Target, the HTH-type transcriptional regulator BetI from a Rhodospirillaceae bacterium: MPKVGMEPVRRKQLIEATITSIHQDGFQDATVARISRRAGLSVGLVNHYFDGKDDLLEATMQTLVDMTLADVEAGIDPRDRPLDRLMGYMQGHFAPGQRSPEAISAWLSFYAQVSERESFSGIQAAFDQALFDLLRPILAELVAPNRVEGIAQTIVSLVYGLWLRHAHDPEGFDLDMIHAIAREYVHGVVVTPGQA

Starting design, an 89-residue minibinder: GLTPEEMFELLFSMETSPIIRFFSFFNRAAAEAADRLDNEEDFDEFSDLRKEMVKAQQAYSVDPGSEEALRRLGEKMAELQDFLLERVQ

This is the structural model for those sequences.
Amino acid sequence: MPKVGMEPVRRKQLIEATITSIHQDGFQDATVARISRRAGLSVGLVNHYFDGKDDLLEATMQTLVDMTLADVEAGIDPRDRPLDRLMGYMQGHFAPGQRSPEAISAWLSFYAQVSERESFSGIQAAFDQALFDLLRPILAELVAPNRVEGIAQTIVSLVYGLWLRHAHDPEGFDLDMIHAIAREYVHGVVVTPGQA
Amino acid sequence: GLTPEEMFELLFSMETSPIIRFFSFFNRAAAEAADRLDNEEDFDEFSDLRKEMVKAQQAYSVDPGSEEALRRLGEKMAELQDFLLERVQ
């Protein structure tokens, strides 16, 4: 029963080929023909494992989301103090897999499509929700309840901006600068809330 | 608990997203089990084993097509599982 045991492997190969094709060829030119060729599989096999190119692209975006969430969760050591868990949450967005050329190209391409495609918008919304679900419990240990949501929104937005700047200039806007910016913001909101 | 080879075989049978979600679940479950550790030496060893597992997961995330990275991830997960099963009631 090689076909039954091969479905996860073939889907994985097509998703990996899609990420590579987006990076090598650009989002618009990552055609099913090029993806199939790169995977060493026939075009007909794409339709066997996915319901067309859109389904393959959706599965690819979902994989990127899952990889990011796993890296963010791994950055949160549950044995750490809350402030260190918050810093780990932010730093997880900059794990090595989040900064590879392939990951950067794929994320930038999918972000450009979110407003144009309802399925990508849905995947993005679920991703944002998962990021907030990881963040809010940490903040609840650090700040007053009525401040949690506003600070959470700011942190998610800040990380997005820091990531984008790093993606465009990894050597000029490096991880030390990112950590310093993140730490300064976090210290300001944790140390100053009772002072305001 | 699963041997390193059994863990690798389980993970190898999965697509990338399920592997990553299983790792996330495993990581959370390990942390909950570690709350039941009752001495500093065991806490230190848990922390070291978790760090090695996180490194393996990060290497896997860089290259999800790497069989070697996946095998190493499975090995580190199995080692952490064995430690916790031995030390946690």

The site ran from the target's Arg11, Lys12 and Glu16, along a helix bearing Thr63, Asp66, Met67, Ala70, Glu73 and Ala74, to a loop containing Pro78 and Arg79. The binder covered it mainly with helices 2 and 3 and the loop preceding helix 2. All structures here were modelled, and every effect on binding was a computational judgment of the predicted interface, not a measurement.

The first variant combined M14G and E15D in that binder loop. Met14 had made a backbone hydrogen bond to the target's Lys12, and Glu15 a salt bridge to its Arg11. The pair was predicted to be strongly deleterious, and no reliable binding mode emerged. Glycine may have loosened the loop while aspartate shortened the acid's reach, but the effects could not be separated.

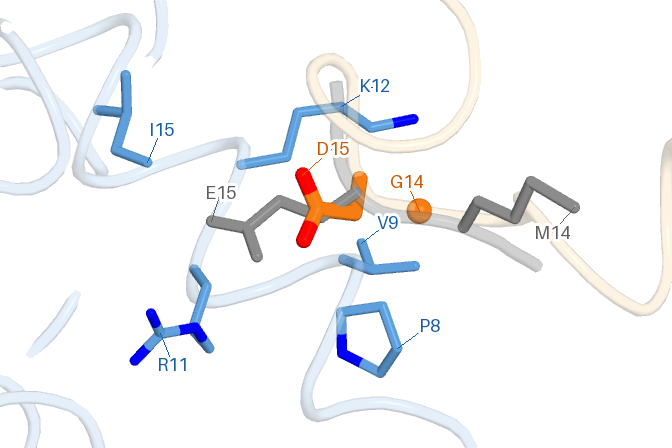
E15D and M14G, laid onto the earlier pose near target Pro8, Arg11 and Lys12, with old side chains gray, new ones orange and target residues blue. Dashes in these pictures mark polar contacts in a single prediction; the description keeps to bonds found in a majority of the models.

D35E and S61N changed binder helices 2 and 3. Asp35 had only grazed the target's Arg79, and Ser61 its Met67, Asp71 and Gly97. Together they were predicted to be deleterious. The model could not place this variant with confidence, which such faint original contacts did not explain.

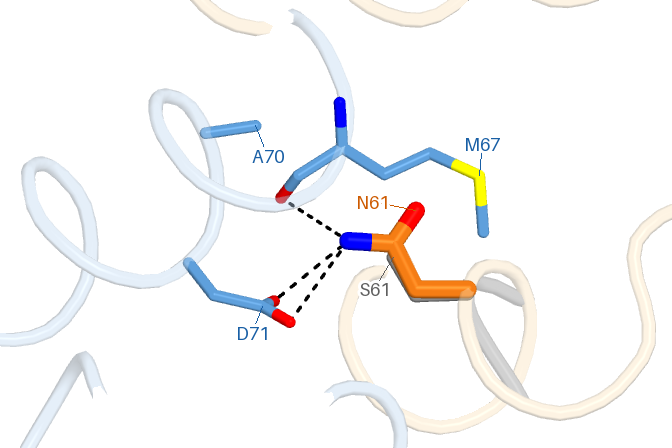
S61N beside target Met67, Ala70 and Asp71.

M14Y replaced the loop residue whose backbone bonded to target Lys12, and A31V enlarged a helix 2 alanine resting on target Pro78. The prediction was deleterious, with the binder's position left uncertain. Added bulk at either end of the interface could have been responsible.

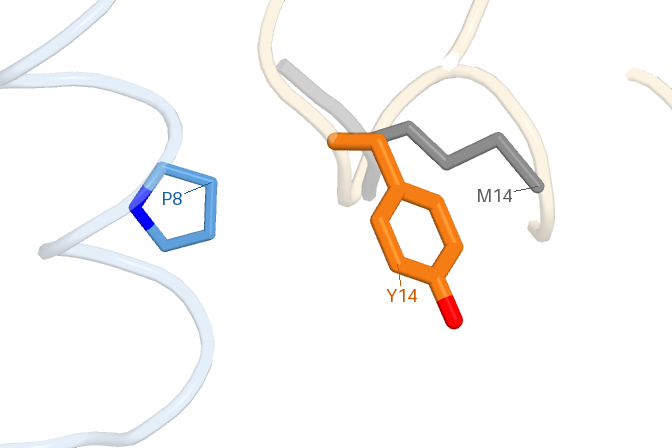
M14Y near target Pro8.

T16I and I20M both lay early in binder helix 2, where Thr16 had touched the target's Thr63 and Ile20 its Asp66, Met67 and Ala70. This variant was predicted to be strongly beneficial and became the incumbent. Ile16 reached target Lys12, Glu16 and Met67 as well as Thr63, Met20 kept the same partners, and binder Ser17 settled against target Asp66. A larger nonpolar group at position 16 probably filled the space between two target helices better, though flexible Met20 may have shared the credit.

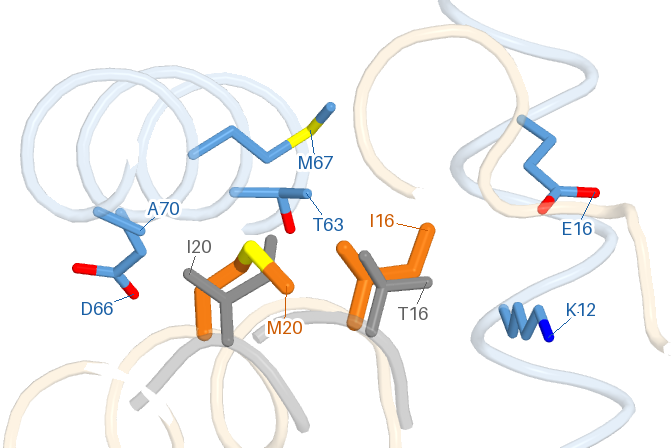
T16I and I20M among target Lys12, Glu16, Thr63, Asp66, Met67 and Ala70.

In the next variant, E15M replaced the glutamate that lay against target Pro8 and paired with Arg11, while V62L lengthened a helix 3 side chain touching target Pro96. The combination was predicted to be strongly deleterious and gave no dependable complex. Methionine cannot form a salt bridge, a plausible cause, although crowding by leucine was not excluded.

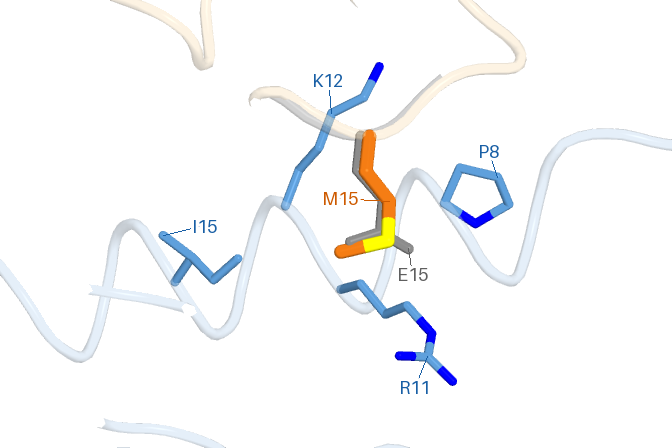
E15M beside target Pro8, Arg11, Lys12 and Ile15.

A31S and R50Q both faced the target's loop. Binder Ala31 had touched Pro78, while binder Arg50 had hydrogen-bonded to the backbone of Ala74 and Ile76 and lain along Asp77 and Pro78. A strongly deleterious effect was predicted. Ser31 still met Pro78, but Gln50 merely brushed Asp77. Arginine's length and multiple donors suit exposed backbone carbonyls, so losing those bonds was the likelier cause.

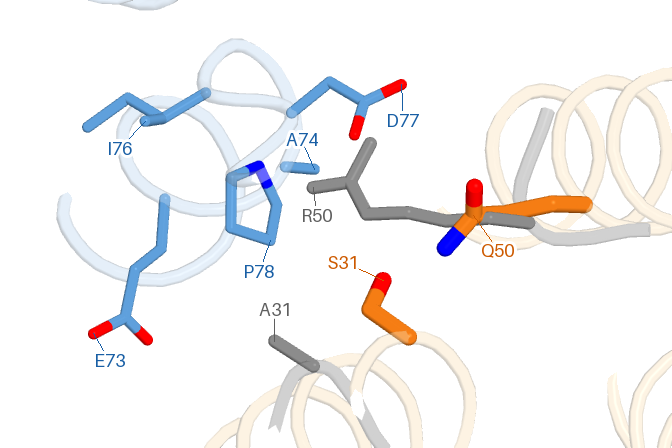
R50Q and A31S near target Glu73, Ala74, Ile76, Asp77 and Pro78.

E15W and G65H put rings into two binder loops. Glu15 had paired with target Arg11, and the backbone of Gly65 had bonded to target Glu16. They were predicted to be strongly deleterious, and the model found no convincing placement. Tryptophan removed the negative charge, and histidine may have resisted a backbone shape that glycine allowed.

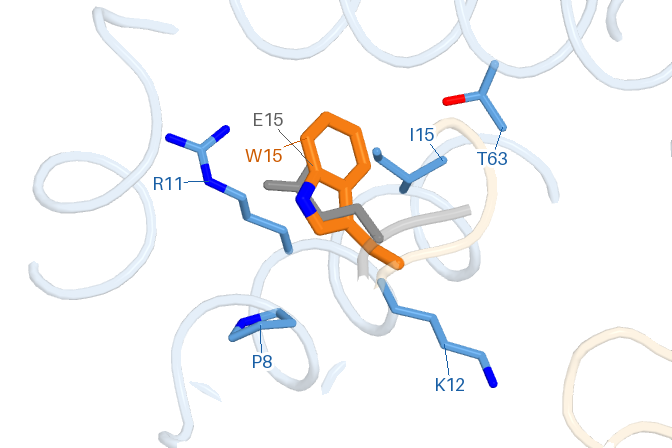
E15W near target Pro8, Arg11, Lys12, Ile15 and Thr63.

E15D, I16V and S24N were tried together. Binder Glu15 had bridged to target Arg11, Ile16 had nestled among target Lys12, Glu16, Thr63 and Met67, and Ser24 had hydrogen-bonded to target Glu73. The trio was predicted to be strongly deleterious. No trustworthy pose remained to inspect. Valine may have underfilled the space at position 16, but no edit could be singled out.

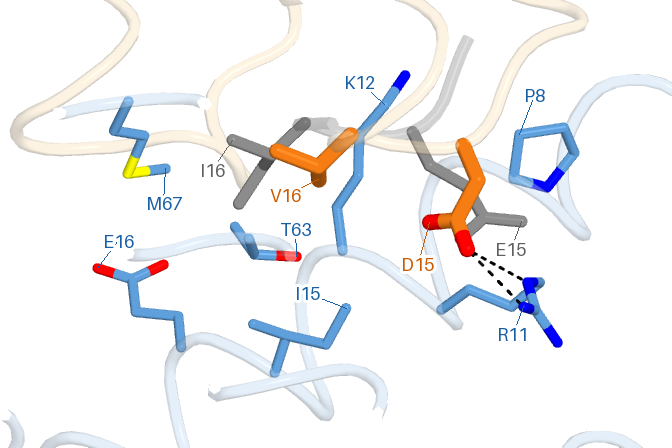
I16V and E15D near target Pro8, Arg11, Lys12, Glu16, Thr63 and Met67.

S17F and N27A altered binder helix 2. Ser17 had hydrogen-bonded to the target's Thr63 and Asp66, whereas Asn27 had only skimmed its Glu73 and Ala74. This pair was predicted to be strongly deleterious, leaving the binding mode unresolved. Replacing a small hydroxyl with a bulky ring in a close polar contact seemed the more probable reason.

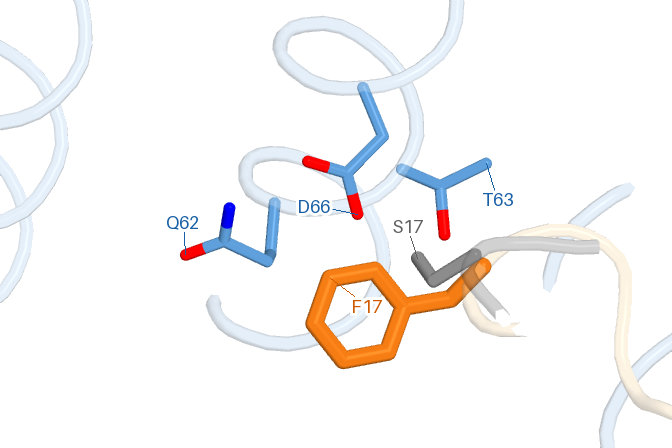
S17F beside target Gln62, Thr63 and Asp66.

S24R changed the serine bonded to target Glu73, and F43K the helix 3 phenylalanine lying against target Arg79. The variant was predicted to be beneficial and replaced the incumbent. Arg24 stretched across target Leu69 and Ala70 and formed a salt bridge with Glu73, using both its aliphatic stem and its charge. Lys43 stayed against Arg79, which gained salt bridges from binder Glu40 and Asp44 and a hydrogen bond from Ser47, while binder Arg50 lost touch with target Asp77. Better charge pairing at either site could have accounted for the gain.

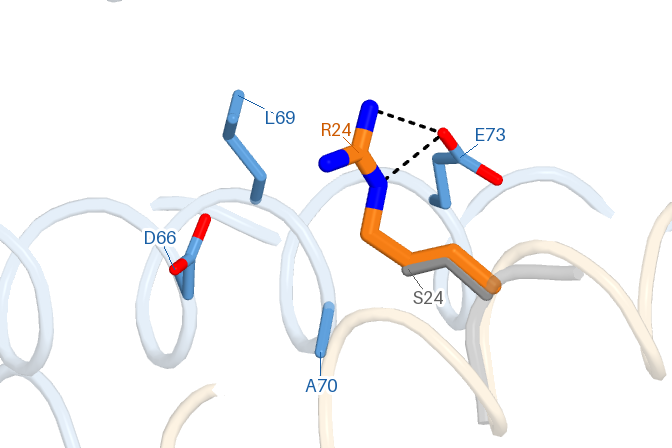
S24R with target Asp66, Leu69, Ala70 and Glu73.

Q57L and A69L introduced two leucines. Gln57, in binder helix 3, had hydrogen-bonded to target Asp71, and Ala69, in helix 4, had no stable target contact. The result was predicted to be strongly deleterious. The pose shifted, neither leucine engaged the target consistently, and binder Ser17, Arg24 and Ser47 each lost a contact. The missing hydrogen bond may have mattered, or Leu69 may have disturbed the binder's own packing.

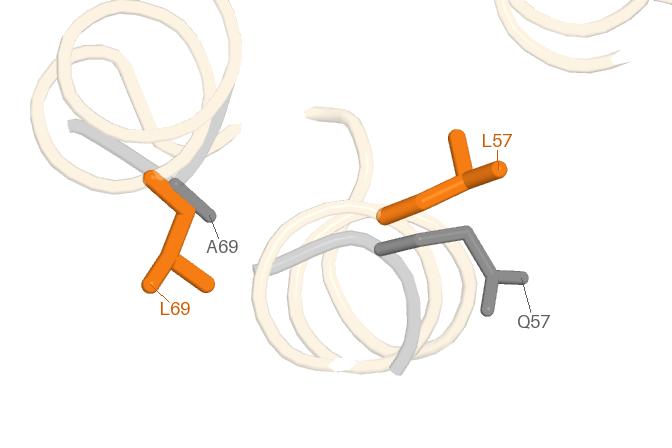
Q57L and A69L, with the old binder laid onto the new pose and no target residue close enough to draw.

E15R and R28Q replaced binder residues that had formed salt bridges with target Arg11 and Glu73, respectively. The prediction was strongly deleterious. Arg15 found target Glu7 but sat close to the like-charged Arg11, Gln28 held Glu73 by a hydrogen bond instead of an ion pair, and binder Asp63 came near the similarly acidic target Glu16. Poorer electrostatics probably outweighed the new bridge.

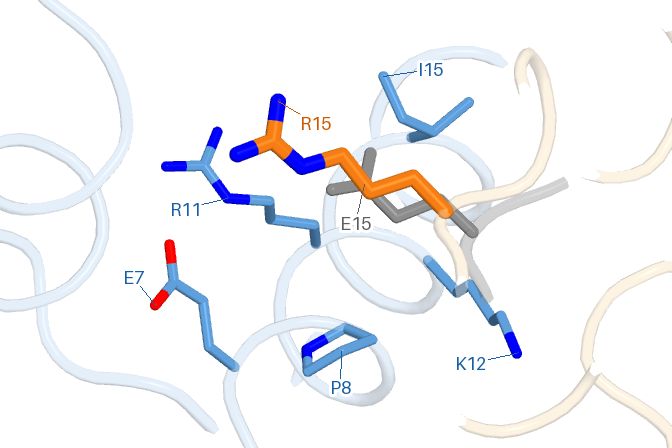
E15R near target Glu7, Pro8, Arg11, Lys12 and Ile15.

S13F changed a helix 1 serine that had grazed target Pro8, and R21P a helix 2 arginine paired with target Asp66. These edits were predicted to be strongly deleterious. Phe13 made only glancing contacts, and Pro21 touched Asp66 without a salt bridge. Binder Ser17, Phe23 and Ser61 also lost contacts, consistent with proline distorting the helix as well as removing a charge.

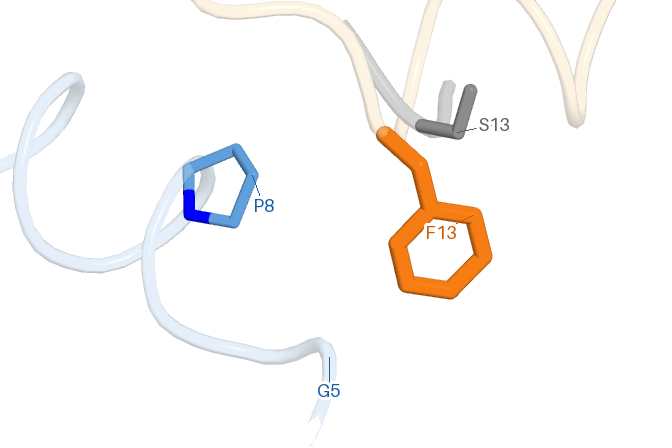
S13F near target Gly5 and Pro8.

Another variant combined M14L, I16S and Q57W. In the incumbent, Met14 had lightly touched target Pro8 and Lys12, Ile16 had filled the space by target Thr63 and Met67, and Gln57 had bonded to target Asp71. It was predicted to be strongly deleterious. Leu14 made a backbone hydrogen bond to Lys12, and Trp57 kept a bond to Asp71 while reaching target Ala70. Ser16, however, scarcely met Lys12 and Thr63, and binder Met20 lost Ala70. Lost nonpolar bulk at position 16 was the simplest explanation.

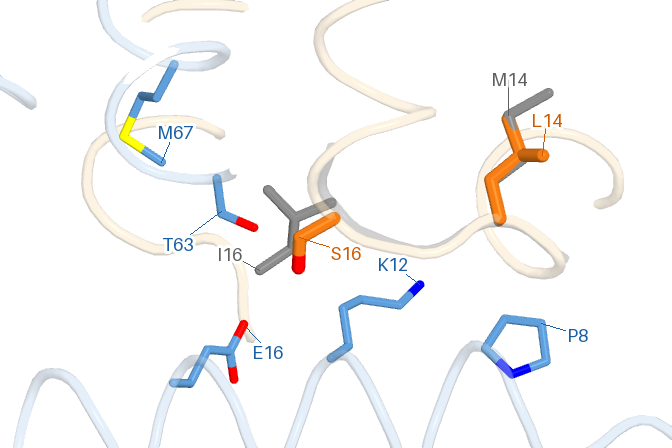
I16S and M14L near target Pro8, Lys12, Glu16, Thr63 and Met67.

E15D, P18G and Q57L came next. Binder Glu15 had contacted target Pro8 and Arg11, Pro18 in helix 2 had no persistent target partner, and Gln57 had bonded to target Asp71. The set was predicted to be beneficial and became the incumbent. Asp15 preserved the Arg11 salt bridge, and Leu57 rested on target Ala70, although binder Ser47 and Ser61 lost hydrogen bonds. Gly18 stayed off the target but may have relaxed the start of the helix. The contacts did not clearly explain the gain. Both E15D and Q57L had appeared in deleterious variants, so their effects evidently depended on the surrounding sequence.

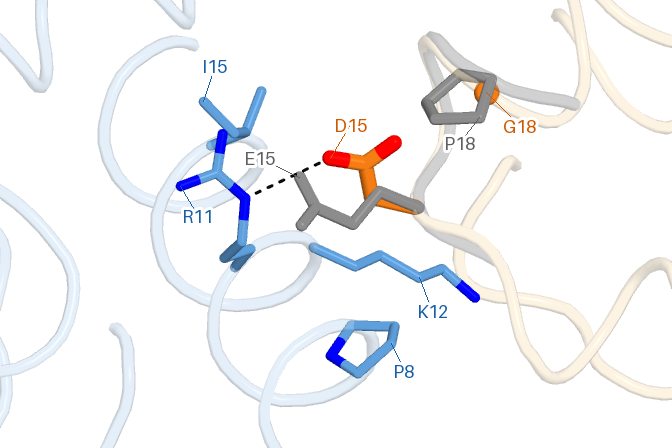
E15D and P18G near target Pro8, Arg11, Lys12 and Ile15.

F12W and V54I enlarged two nonpolar binder residues, Phe12 in helix 1 against target Val9 and Val54 in helix 3 against target Ala74. The pair was predicted to be neutral, and the incumbent stayed. Trp12 met target Met1, Pro2 and Val4 instead, and Ile54 remained on Ala74. Binder Phe8 gained Pro2 while Phe23 lost Ala74, suggesting an even exchange of contacts.

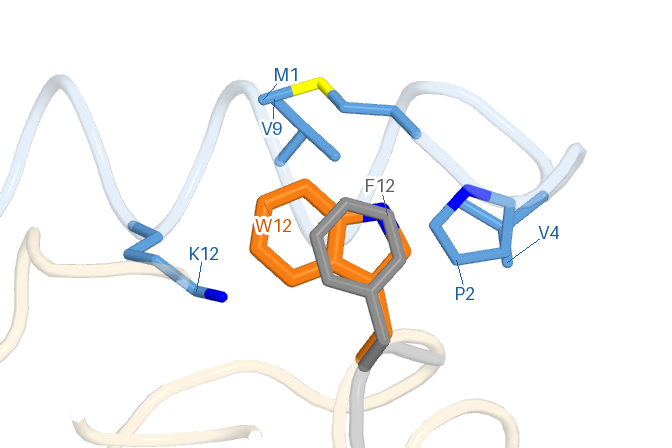
F12W near target Met1, Pro2, Val4, Val9 and Lys12.

The best design overall carried T16I, I20M, S24R, F43K, E15D, P18G and Q57L. It had a confidently modelled interface and was predicted to be a large improvement on the start.

Final design: GLTPEEMFELLFSMDISGIMRFFRFFNRAAAEAADRLDNEEDKDEFSDLRKEMVKALQAYSVDPGSEEALRRLGEKMAELQDFLLERVQ

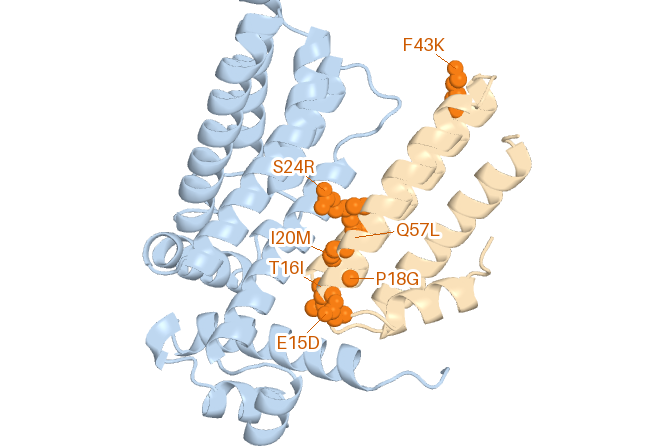
The final complex, with the target pale blue, the binder pale orange and side chains that differ from the start as orange spheres.

For this target, the predictions favored a nonpolar center flanked by matched charges, though no edit was tested alone. The center consisted of isoleucine at binder position 16 against target Lys12, Thr63 and Met67, methionine at 20 over Met67 and Ala70, and Phe23, Val54 and Leu57 covering Ala70 and Ala74. Around it, the models favored an acid at binder position 15 for target Arg11, a small hydroxyl at 17 and arginine at 21 for Asp66, and arginines at 24 and 28 for Glu73. At the target's loop, they favored binder Arg50 for the backbone carbonyls, with Glu40 and Asp44 pairing with Arg79.

The predictions argued against variants that removed or reversed the charge at binder position 15, shrank 16, put a ring at 17 or proline at 21, or replaced Arg50 or Gly65. Extra bulk at positions 12 and 54 together brought no predicted benefit.